# Self-Test: A Minibinder Against a Polyhydroxyalkanoate System Protein

The target is a putative polyhydroxyalkanoate system protein from Chitinivorax.

Target sequence: MAHISIERQHQLPLEKARQLVQQAAEQLKKDVGLDYRWSGDALHFDRPGVSGQFQVNDKHVKVDVKLGLLLSGLKGKIEQELAQYLDQYLK

Starting binder sequence: DEEEEEELSFEELPKLAEELASGEVSEAKREKIKKKIIKNFKRLAREKGGKDEALGEALMIYFLYRKSDPEFANEVLVEVLEALKKAENQ

A model of the two together, with the target as the first chain:
């Protein structure tokens, strides 16, 4: 399995950072059908073939994703899209 | 067509997808890879418990290729949705 890990610093209040992460997750749900749930400071998504989480604190957001067999071959493309989503929402 | 389906394994899919993304294969082989990926989605959609994975992976492929190869992206969605409708009648 392939693994993607992306981290970004932010200068936002924690509550705003959590809100923006949830907005990014909502857009991913609309674009690629990934339902999500919060557990503490982590937003999790888990669907056959792709799973992961956004970990949010007052200084960083970290995204970790595991890819199934087919999508492992497309790790680079998927990583670019995830980074773009994160950068878009953590402006 | 069934013989080609027997050649496609789970272990081969990541390599085939990587080759497609690299652009280092002939046009003829690229088209064969695309067809094998679509056949895999159709097979997965018919398997018990495979519908969510087939749809989720197909949507990801569609999203990744919607601009660079819209014909492939559209074909993936059409074939998966048709396969899901066929499985629904069971």
């Amino acid at each position: 399995m392939a693994h993607i890990s992306i981290e970004r610093q932010h200068q936002l209040p924690l509550e705003k950072a959590r809100q923006l992460v949830q907005q990014a997750a909502e857009q991913l749900k609309k674009d690629v059908g990934l339902d999500y749930r919060w557990s503490g400071d982590a937003l999790h998504f888990d669907r056959p073939g792709v799973s992961g989480q956004f970990q949010v604190n007052d200084k960083h957001v970290k995204v970790d994703v595991k890819l199934g067999l087919l999508l492992s071959g497309l790790k680079g493309k998927i990583e670019q899209e995830l980074a773009q989503y994160l950068d878009q929402y953590l402006k | 067509d069934e013989e080609e389906e027997e050649e496609l394994s789970f272990e081969e899919l990541p390599k085939l997808a990587e080759e497609l993304a690299s652009g280092e294969v002939s046009e003829a082989k690229r088209e064969k890879i695309k067809k094998k990926i679509i056949k895999n989605f159709k097979r997965l959609a018919r398997e018990k418990g495979g519908k969510d994975e087939a749809l989720g992976e197909a949507l990801m492929i569609y999203f990744l290729y919607r601009k660079s190869d819209p014909e492939f992206a559209n074909e993936v969605l059409v074939e998966v949705l048709e396969a899901l409708k066929k499985a629904e009648n069971q």

Every structure and every binding effect described here is computed by a model, not measured in an experiment.

## Helices 1 and 3 across the target's helices

Round 1 changes the starting design, which is the first running best, by F10I + L59E + F63Y + Y65I. On binder helix 1, F10 sits against the target's L69. On helix 3, L59 meets V32, F63 meets D31, V32, E81 and Y85, and Y65 lies on K77. What happens to binding?

Prediction: the variant is expected to be a weaker binder, so the starting design remains the running best. The model offers no reliable pose, so new contacts can't be read. One possible reason is that Y65I removes an aromatic ring that covered K77.

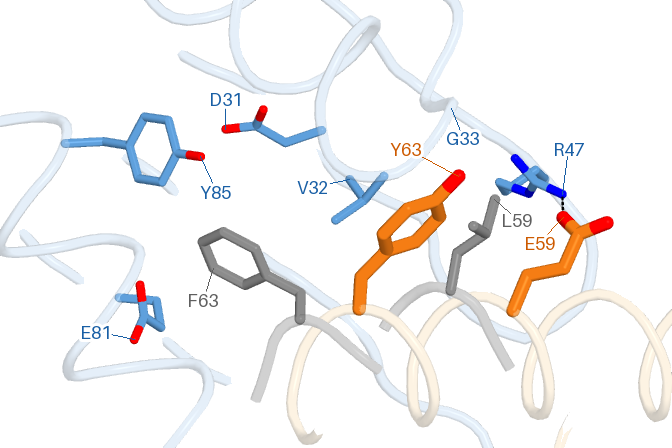
Close-up of F63Y and L59E near target residues D31, V32, E81 and Y85, with the old side chains gray, the new ones orange and the target blue. Throughout, dashed lines are the polar contacts of just the one model drawn; the text counts only contacts that most of the models share.

Round 2 tries P14L + D52Q + L64V on the same design. P14, on helix 1, touches the target's L69. On helix 3, D52 bonds to R47 through its backbone and rests on P48, while L64 covers L74, K77 and I78. Do these replacements help?

Prediction: they are harmful by a wide margin, and the running best stands. The complex can't be modelled with confidence. Valine is shorter than leucine, so L64V may fill the space beside L74 and I78 less well.

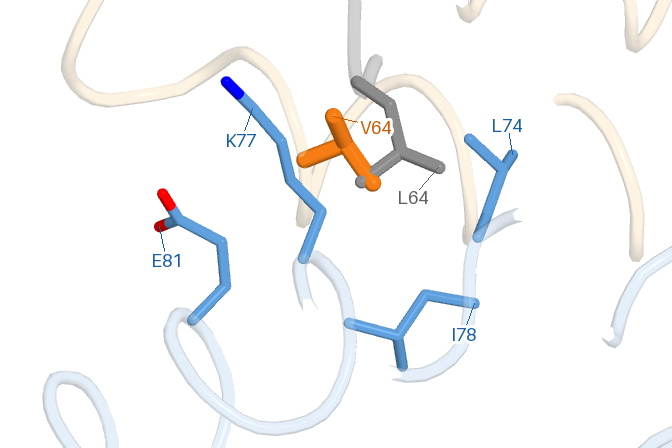
Close-up of L64V near target residues L74, K77, I78 and E81.

Round 3 combines P14S + E18K + E57H. P14 touches the target's L69, E18 on helix 1 touches G73, and E57 on helix 3 touches L70 and L71. Is the trio felt?

Prediction: it is neutral, and the running best is kept without it. The S14 side chain now hydrogen-bonds to the backbone of L69, L70 and G73 and rests on L70. K18 still meets G73, and H57 still meets L70 and L71. The new polar bonds may make up for the lost proline contact.

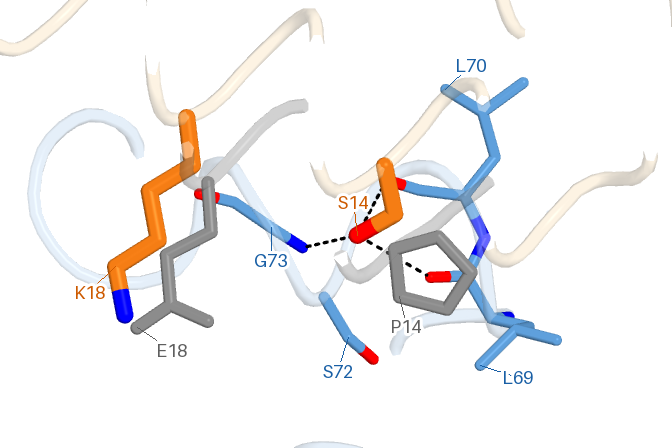
Close-up of P14S and E18K near target residues L69, L70, S72 and G73.

Round 4 applies E18P + D52Q + Y65D. E18 touches the target's G73, D52 holds R47 by a backbone hydrogen bond and sits on P48, and Y65 lies on K77. Can the interface take all three?

Prediction: the modelled interface deteriorates badly, and the running best is unchanged. No trustworthy pose emerges. Proline fits poorly inside a helix, so E18P may disturb helix 1, though the round can't separate it from its partners.

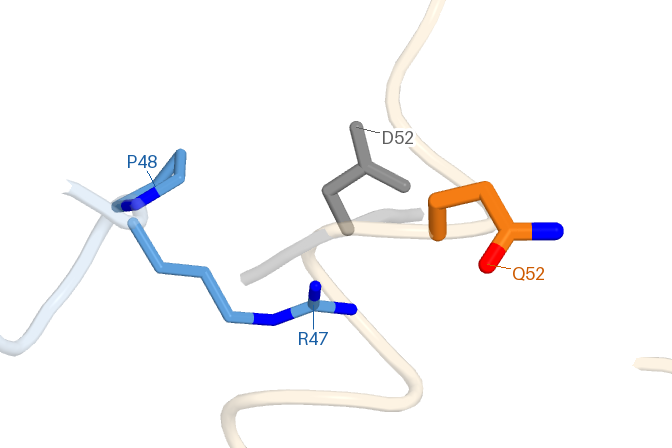
D52Q laid onto the earlier design's pose, near target residues R47 and P48.

Round 5 makes F10M + E18Y + E57I + F63Y. F10 rests on the target's L69, E18 on G73, and E57 on L70 and L71, while F63 reaches D31, V32, E81 and Y85. Stronger or weaker?

Prediction: weaker, by the model's estimate, and the running best carries on as before. The pose is again too uncertain to interpret. F10M, like F10I earlier, gives up the aromatic ring facing L69, which may contribute.

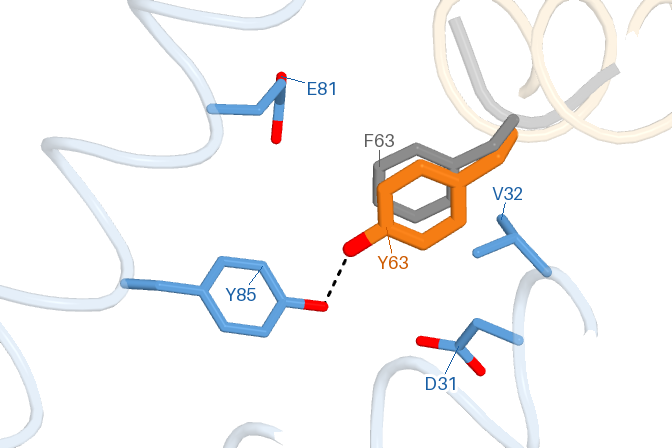
Close-up of F63Y near target residues D31, V32, E81 and Y85.

## Helix 3 from the P48 loop to V32

Round 6 brings G56S + M60I + F63H, all on helix 3. G56 only grazes the target's V32 and R47, M60 rests on V32, L71 and I78, and F63 touches D31, V32, E81 and Y85. What does the set do?

Prediction: it is beneficial, and the variant becomes the running best. The S56 side chain hydrogen-bonds to the backbone of P48. I60 keeps V32 and L71, and H63 keeps D31 and V32. Nearby, E57 gains G49 and I61 gains L74. The new serine bond is a plausible contributor, but the three replacements are not separated.

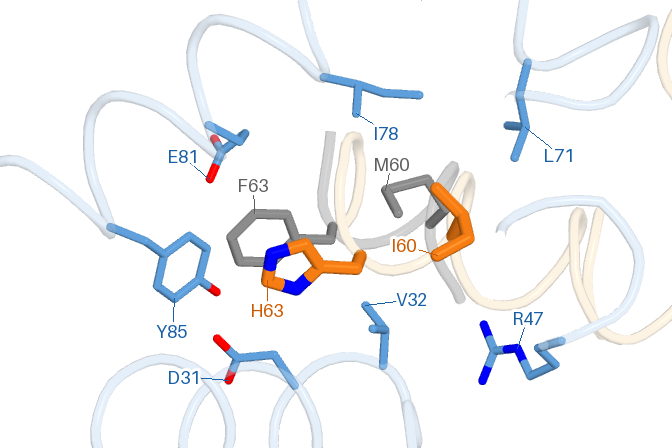
Close-up of F63H and M60I near target residues D31, V32, L71, E81 and Y85.

Round 7 starts from that design with E18R + L59I + I60R + Y65E. E18 touches the target's G73 and shares a backbone-to-backbone hydrogen bond with it. L59 lightly touches V32, I60 rests on V32 and L71, and Y65 lies on K77. Does binding hold?

Prediction: no, the group is strongly deleterious, and the running best stays put. The new contacts are unknown for want of a dependable pose. I60R puts a charge where isoleucine met two nonpolar residues, a likely but unproven cost.

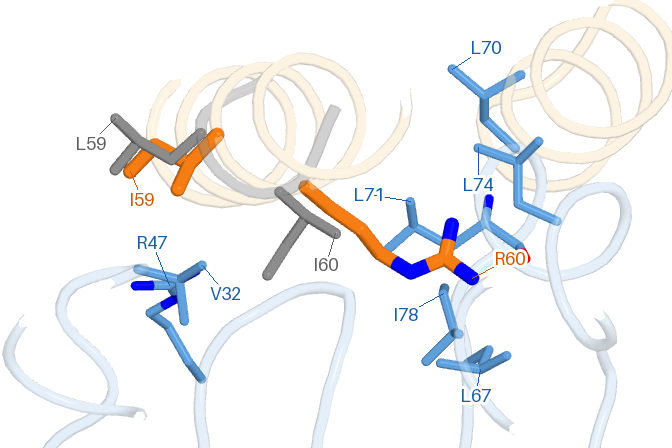
I60R and L59I laid onto the earlier design's pose, near target residues V32, L71 and L74.

Round 8 tests E18H + A21G + D52W + S56M. E18 meets the target's G73 by contact and a backbone bond, A21 on helix 1 lightly touches L74, D52 sits on P48, and S56 hydrogen-bonds to the P48 backbone. How does the variant fare?

Prediction: it is expected to be a much weaker binder, leaving the running best in place. The model can't settle on a pose. Methionine's side chain can't replace serine's hydrogen bond, which may be part of the loss.

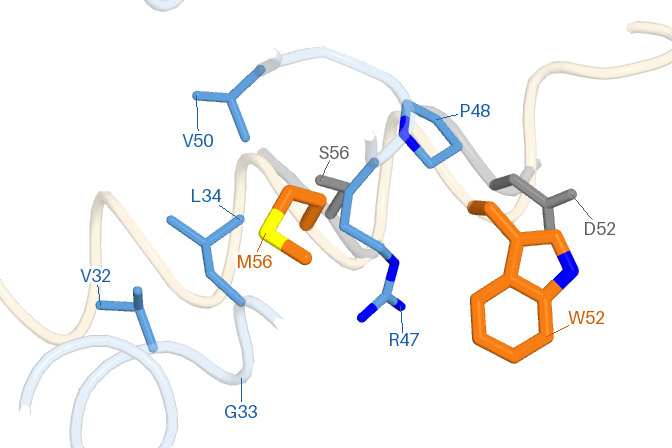
Close-up of S56M and D52W near target residues V32, R47, P48 and V50.

Round 9 tries S56A + I60Y + L64F + R66Y along helix 3. S56 bonds to the target's P48 backbone, I60 touches V32 and L71, L64 covers L74, K77 and I78, and R66 has no steady contact. Do larger rings suit this face?

Prediction: the combination is severely harmful, and the running best survives. Its pose is unreliable, so the rings can't be judged singly. S56A also removes the serine's hydrogen-bonding group, a reasonable suspect.

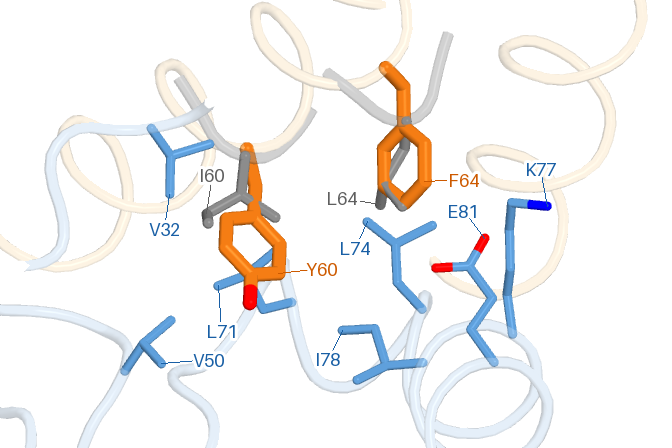
Close-up of I60Y and L64F near target residues V32, L71, L74, K77 and I78.

## Helix 1 beside L69 and L70, and helix 3 beside R47

Round 10 installs E11A + P14S + A17L + E57H. On helix 1, E11 has no steady contact, P14 touches the target's L69, and A17 touches G73 and L74. On helix 3, E57 touches G49 and L71. Is this a gain?

Prediction: yes, the modelled interface improves, and this is the new running best. A11 now touches L69, and L17 reaches L70 and L74. S14 hydrogen-bonds to the backbone of L69, L70 and G73 and rests on L70, while H57 meets L70 and L71. F10 adds L70, though I37 loses L70 and I61 loses L74. More nonpolar surface facing leucines is a likely help, but credit stays shared.

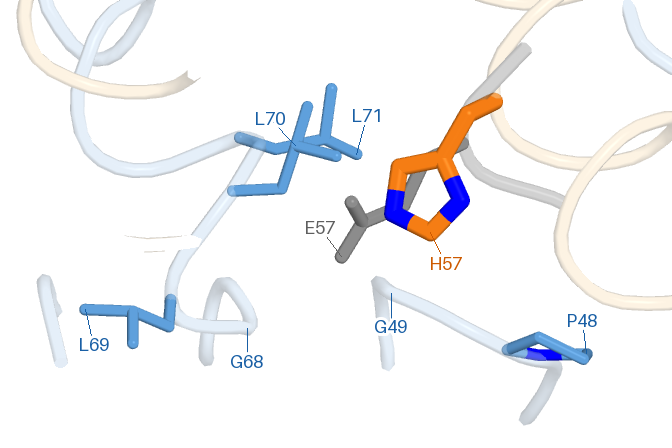
Close-up of E57H near target residues P48, G49, L70 and L71.

Round 11 makes one replacement, L59R, on helix 3. L59 rests on the target's V32. Can a charged residue work here?

Prediction: it is helpful, and L59R joins the running best. Because it is alone, the gain belongs to it. R59 still rests on V32, so the contacts alone don't explain the improvement. Arginine's long, partly nonpolar chain may be what lets it keep that contact.

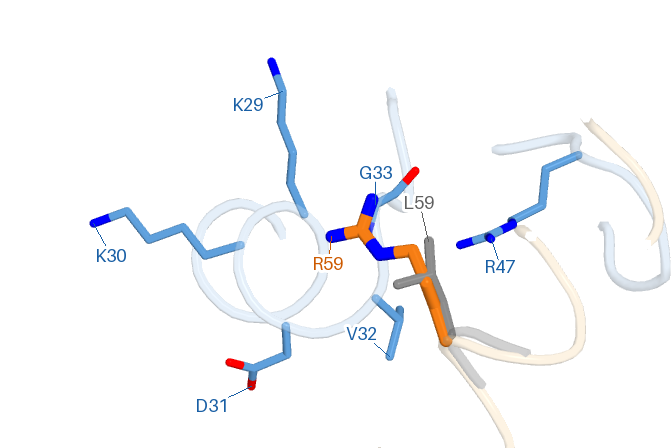
Close-up of L59R near target residues K29, K30, D31 and V32.

Round 12 is also single: L55D, on helix 3, where L55 just brushes the target's R47. Does an acid pay off beside an arginine?

Prediction: the change is neutral, and the running best keeps L55. D55 does form a salt bridge with R47, and S56 now touches R47 too. However, the binder's R59 comes close to R47, and repulsion between these like charges may cancel the benefit.

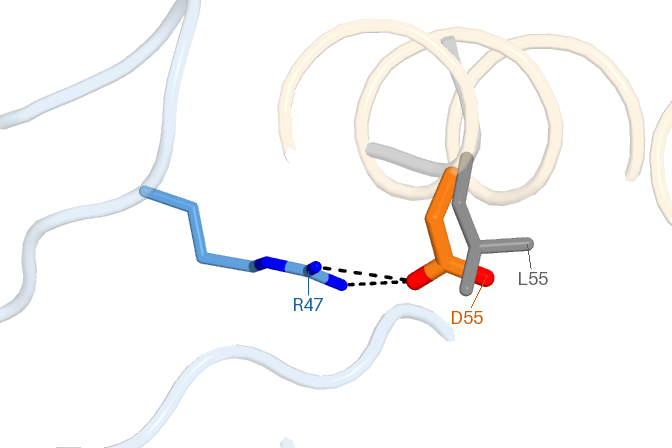
Close-up of L55D near target residue R47.

Round 13 replaces one loop residue, E4D. E4 has no steady contact with the target. Does it matter?

Prediction: it is harmless, and the running best keeps E4. D4 makes no steady contact either. The two side chains carry the same charge, which fits the lack of effect.

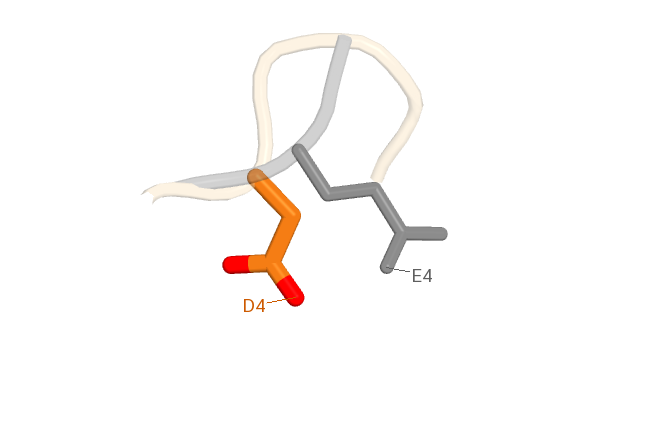
Close-up of E4D, with no target residue close enough to be drawn.

Round 14 joins S14A + D52E + I61Y + L64Q. S14 hydrogen-bonds to the backbone of the target's L69, L70 and G73 and rests on L70. D52 grazes P48, I61 grazes L74, and L64 covers L74, K77, I78 and E81. What is the net effect?

Prediction: the variant is expected to bind far more weakly, and the running best holds. No confident arrangement is available. L64Q swaps a nonpolar side chain for a polar one beside L74 and I78, which may hurt.

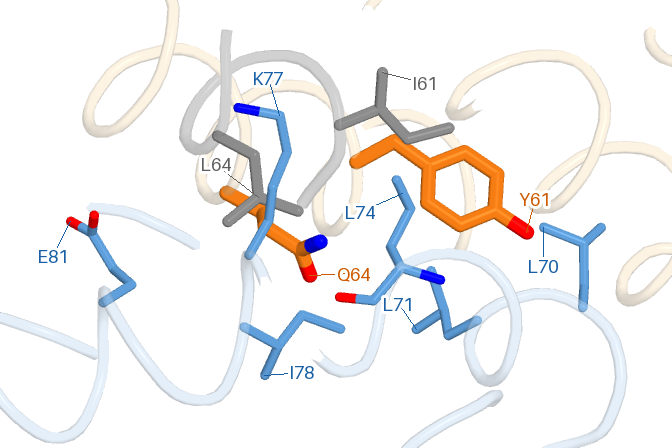
L64Q and I61Y laid onto the earlier design's pose, near target residues L71, L74, K77 and I78.

## Around G73, K77 and E81

Round 15 makes E18K + E31A + E71D. E18, on helix 1, touches the target's G73. E31 on helix 2 and E71 on helix 4 have no steady contact. Is there a change?

Prediction: the set is neutral, and the running best goes on without it. K18 still touches G73, and the other two positions remain out of contact. Glycine has no charged side chain, so it may not favor either sign at position 18.

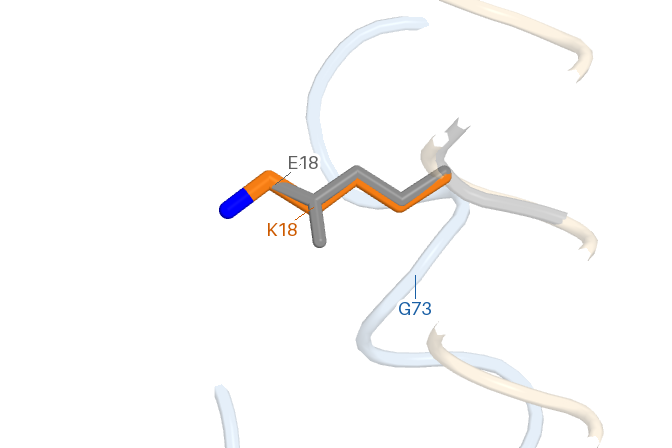
Close-up of E18K near target residue G73.

Round 16 combines K39N + E53Q + Y65F. K39, on helix 2, has no steady contact. On helix 3, E53 sits on the target's P48 and Y65 on K77. Better or worse?

Prediction: better. The trio is beneficial and enters the running best. F65 now touches L74 as well as K77, Q53 stays on P48, and N39 touches nothing steadily, while H63 loses E81. Phenylalanine's less polar ring may suit L74, but no replacement is tested alone.

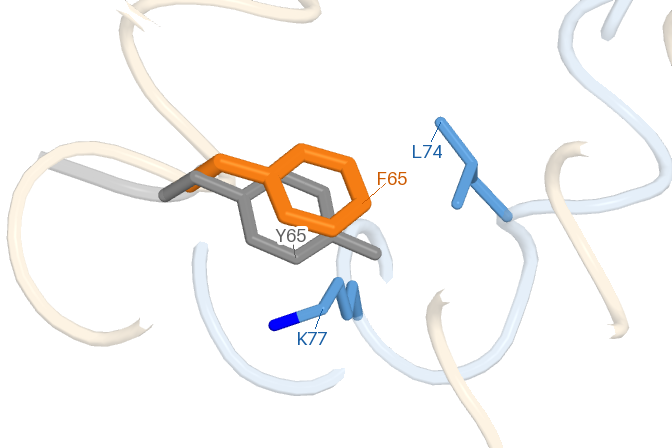
Close-up of Y65F near target residues L74 and K77.

Round 17 applies L17E + E18L + L64S + R66Y. L17 rests on the target's L70 and L74, E18 on G73, and L64 on L74, K77, I78 and E81, while R66 forms a salt bridge with E81. Can these contacts be traded?

Prediction: the trade is heavily deleterious, and the running best is retained. The modelled pose is not dependable. L17E sets a charge against two leucines, a probable but unisolated penalty.

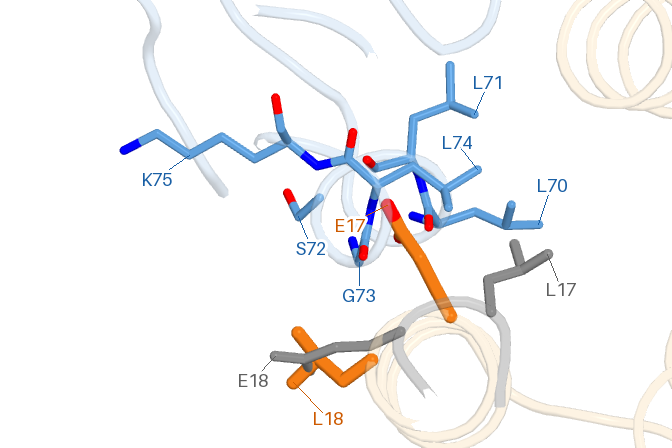
L17E and E18L laid onto the earlier design's pose, near target residues L70, G73 and L74.

Round 18 tries A11V + L13Y + S14K + F65W. A11 touches the target's L69 and L13 touches L70. S14 hydrogen-bonds to the backbone of L69, L70 and G73 and rests on L70, and F65 covers L74 and K77. Does added bulk help?

Prediction: the modelled interface deteriorates greatly, and the running best remains. V11 loses steady contact, Y13 keeps L70, K14 shifts to S72, and W65 keeps L74 and K77. L17 exchanges L70 for G73, and R66 loses its salt bridge with E81. Losing serine's hydrogen bonds is one likely cost among several.

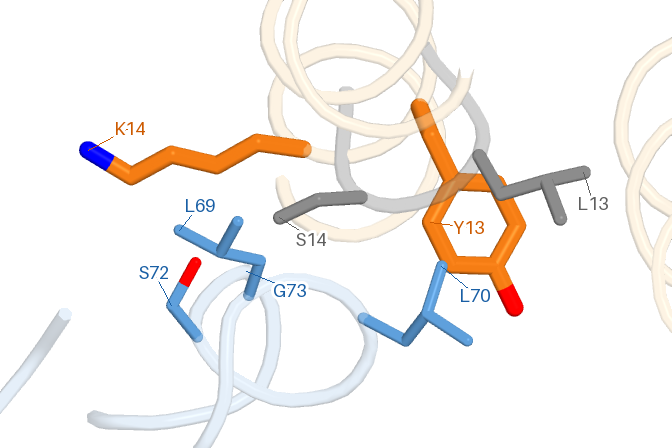
Close-up of S14K and L13Y near target residues L69, L70, S72 and G73.

Round 19 makes E6A + I33H + F41L + L44H. F41, on helix 2, rests on the target's L70. E6 in a loop, and I33 and L44 on helix 2, have no steady contact. What follows?

Prediction: the variant is expected to be a stronger binder and becomes the running best. L41 only skims L70, and the other three still touch nothing steadily. Elsewhere, the R59 side chain gains a hydrogen bond to the backbone of K30, which may contribute, although the contacts don't show how these replacements bring it about.

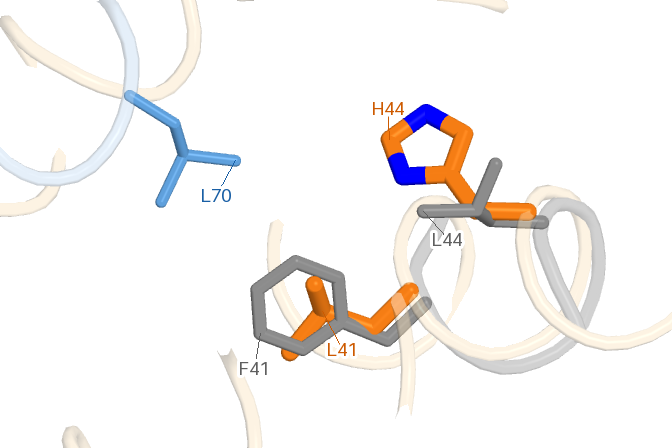
Close-up of F41L and L44H near target residue L70.

The round 19 design is the overall best, predicted to be a far stronger binder than the start.

Final binder sequence: DEEEEAELSFAELSKLLEELASGEVSEAKREKHKKKIINNLKRHAREKGGKDQALSHARIIYHLFRKSDPEFANEVLVEVLEALKKAENQ

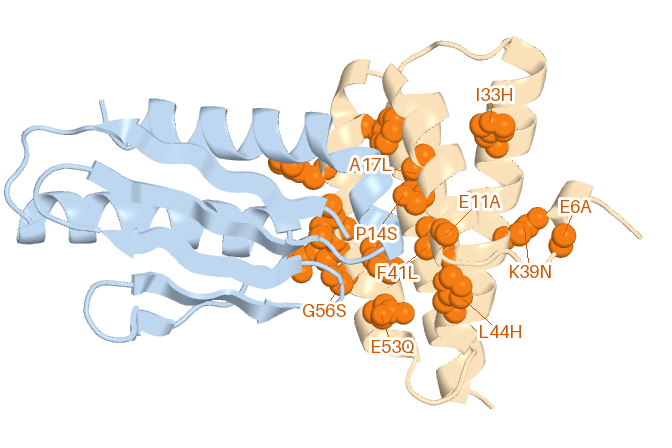
The whole final complex, with the target pale blue, the binder pale orange and the side chains that differ from the start as orange spheres.

## What this target wants from a binder

The predictions favor a helix 1 that offers nonpolar side chains to the target's L69, L70 and L74: F10, A11, L13 and L17. Small S14 adds hydrogen bonds to the backbone there. Leucine, alanine and lysine at 14 appear only in losing groups. Position 18 accepts glutamate or lysine beside G73, whereas proline there is a risk.

On helix 3, the upper contacts favor S56 at the P48 backbone, H57 on L70 and L71, and I60 on V32 and L71. R59 has the clearest support, since L59R wins alone. H63 sits in the best design near D31, V32, E81 and Y85, while tyrosine there appears only in losing groups.

Farther along, L64 looks hard to replace: valine, phenylalanine, glutamine and serine all fall in losing groups. An aromatic residue suits position 65, with phenylalanine in the best design, but tryptophan loses in company. R66 can pair with the acidic E81.

Avoid charge at 17 and 60, loss of the hydrogen-bonding serines at 14 and 56, and casual changes at D52, where every replacement tried sits in a losing group. Most of these warnings come from combined replacements, so they mark risks, not proven causes. Positions away from the target, such as 4, 31 and 71, appear freer to vary.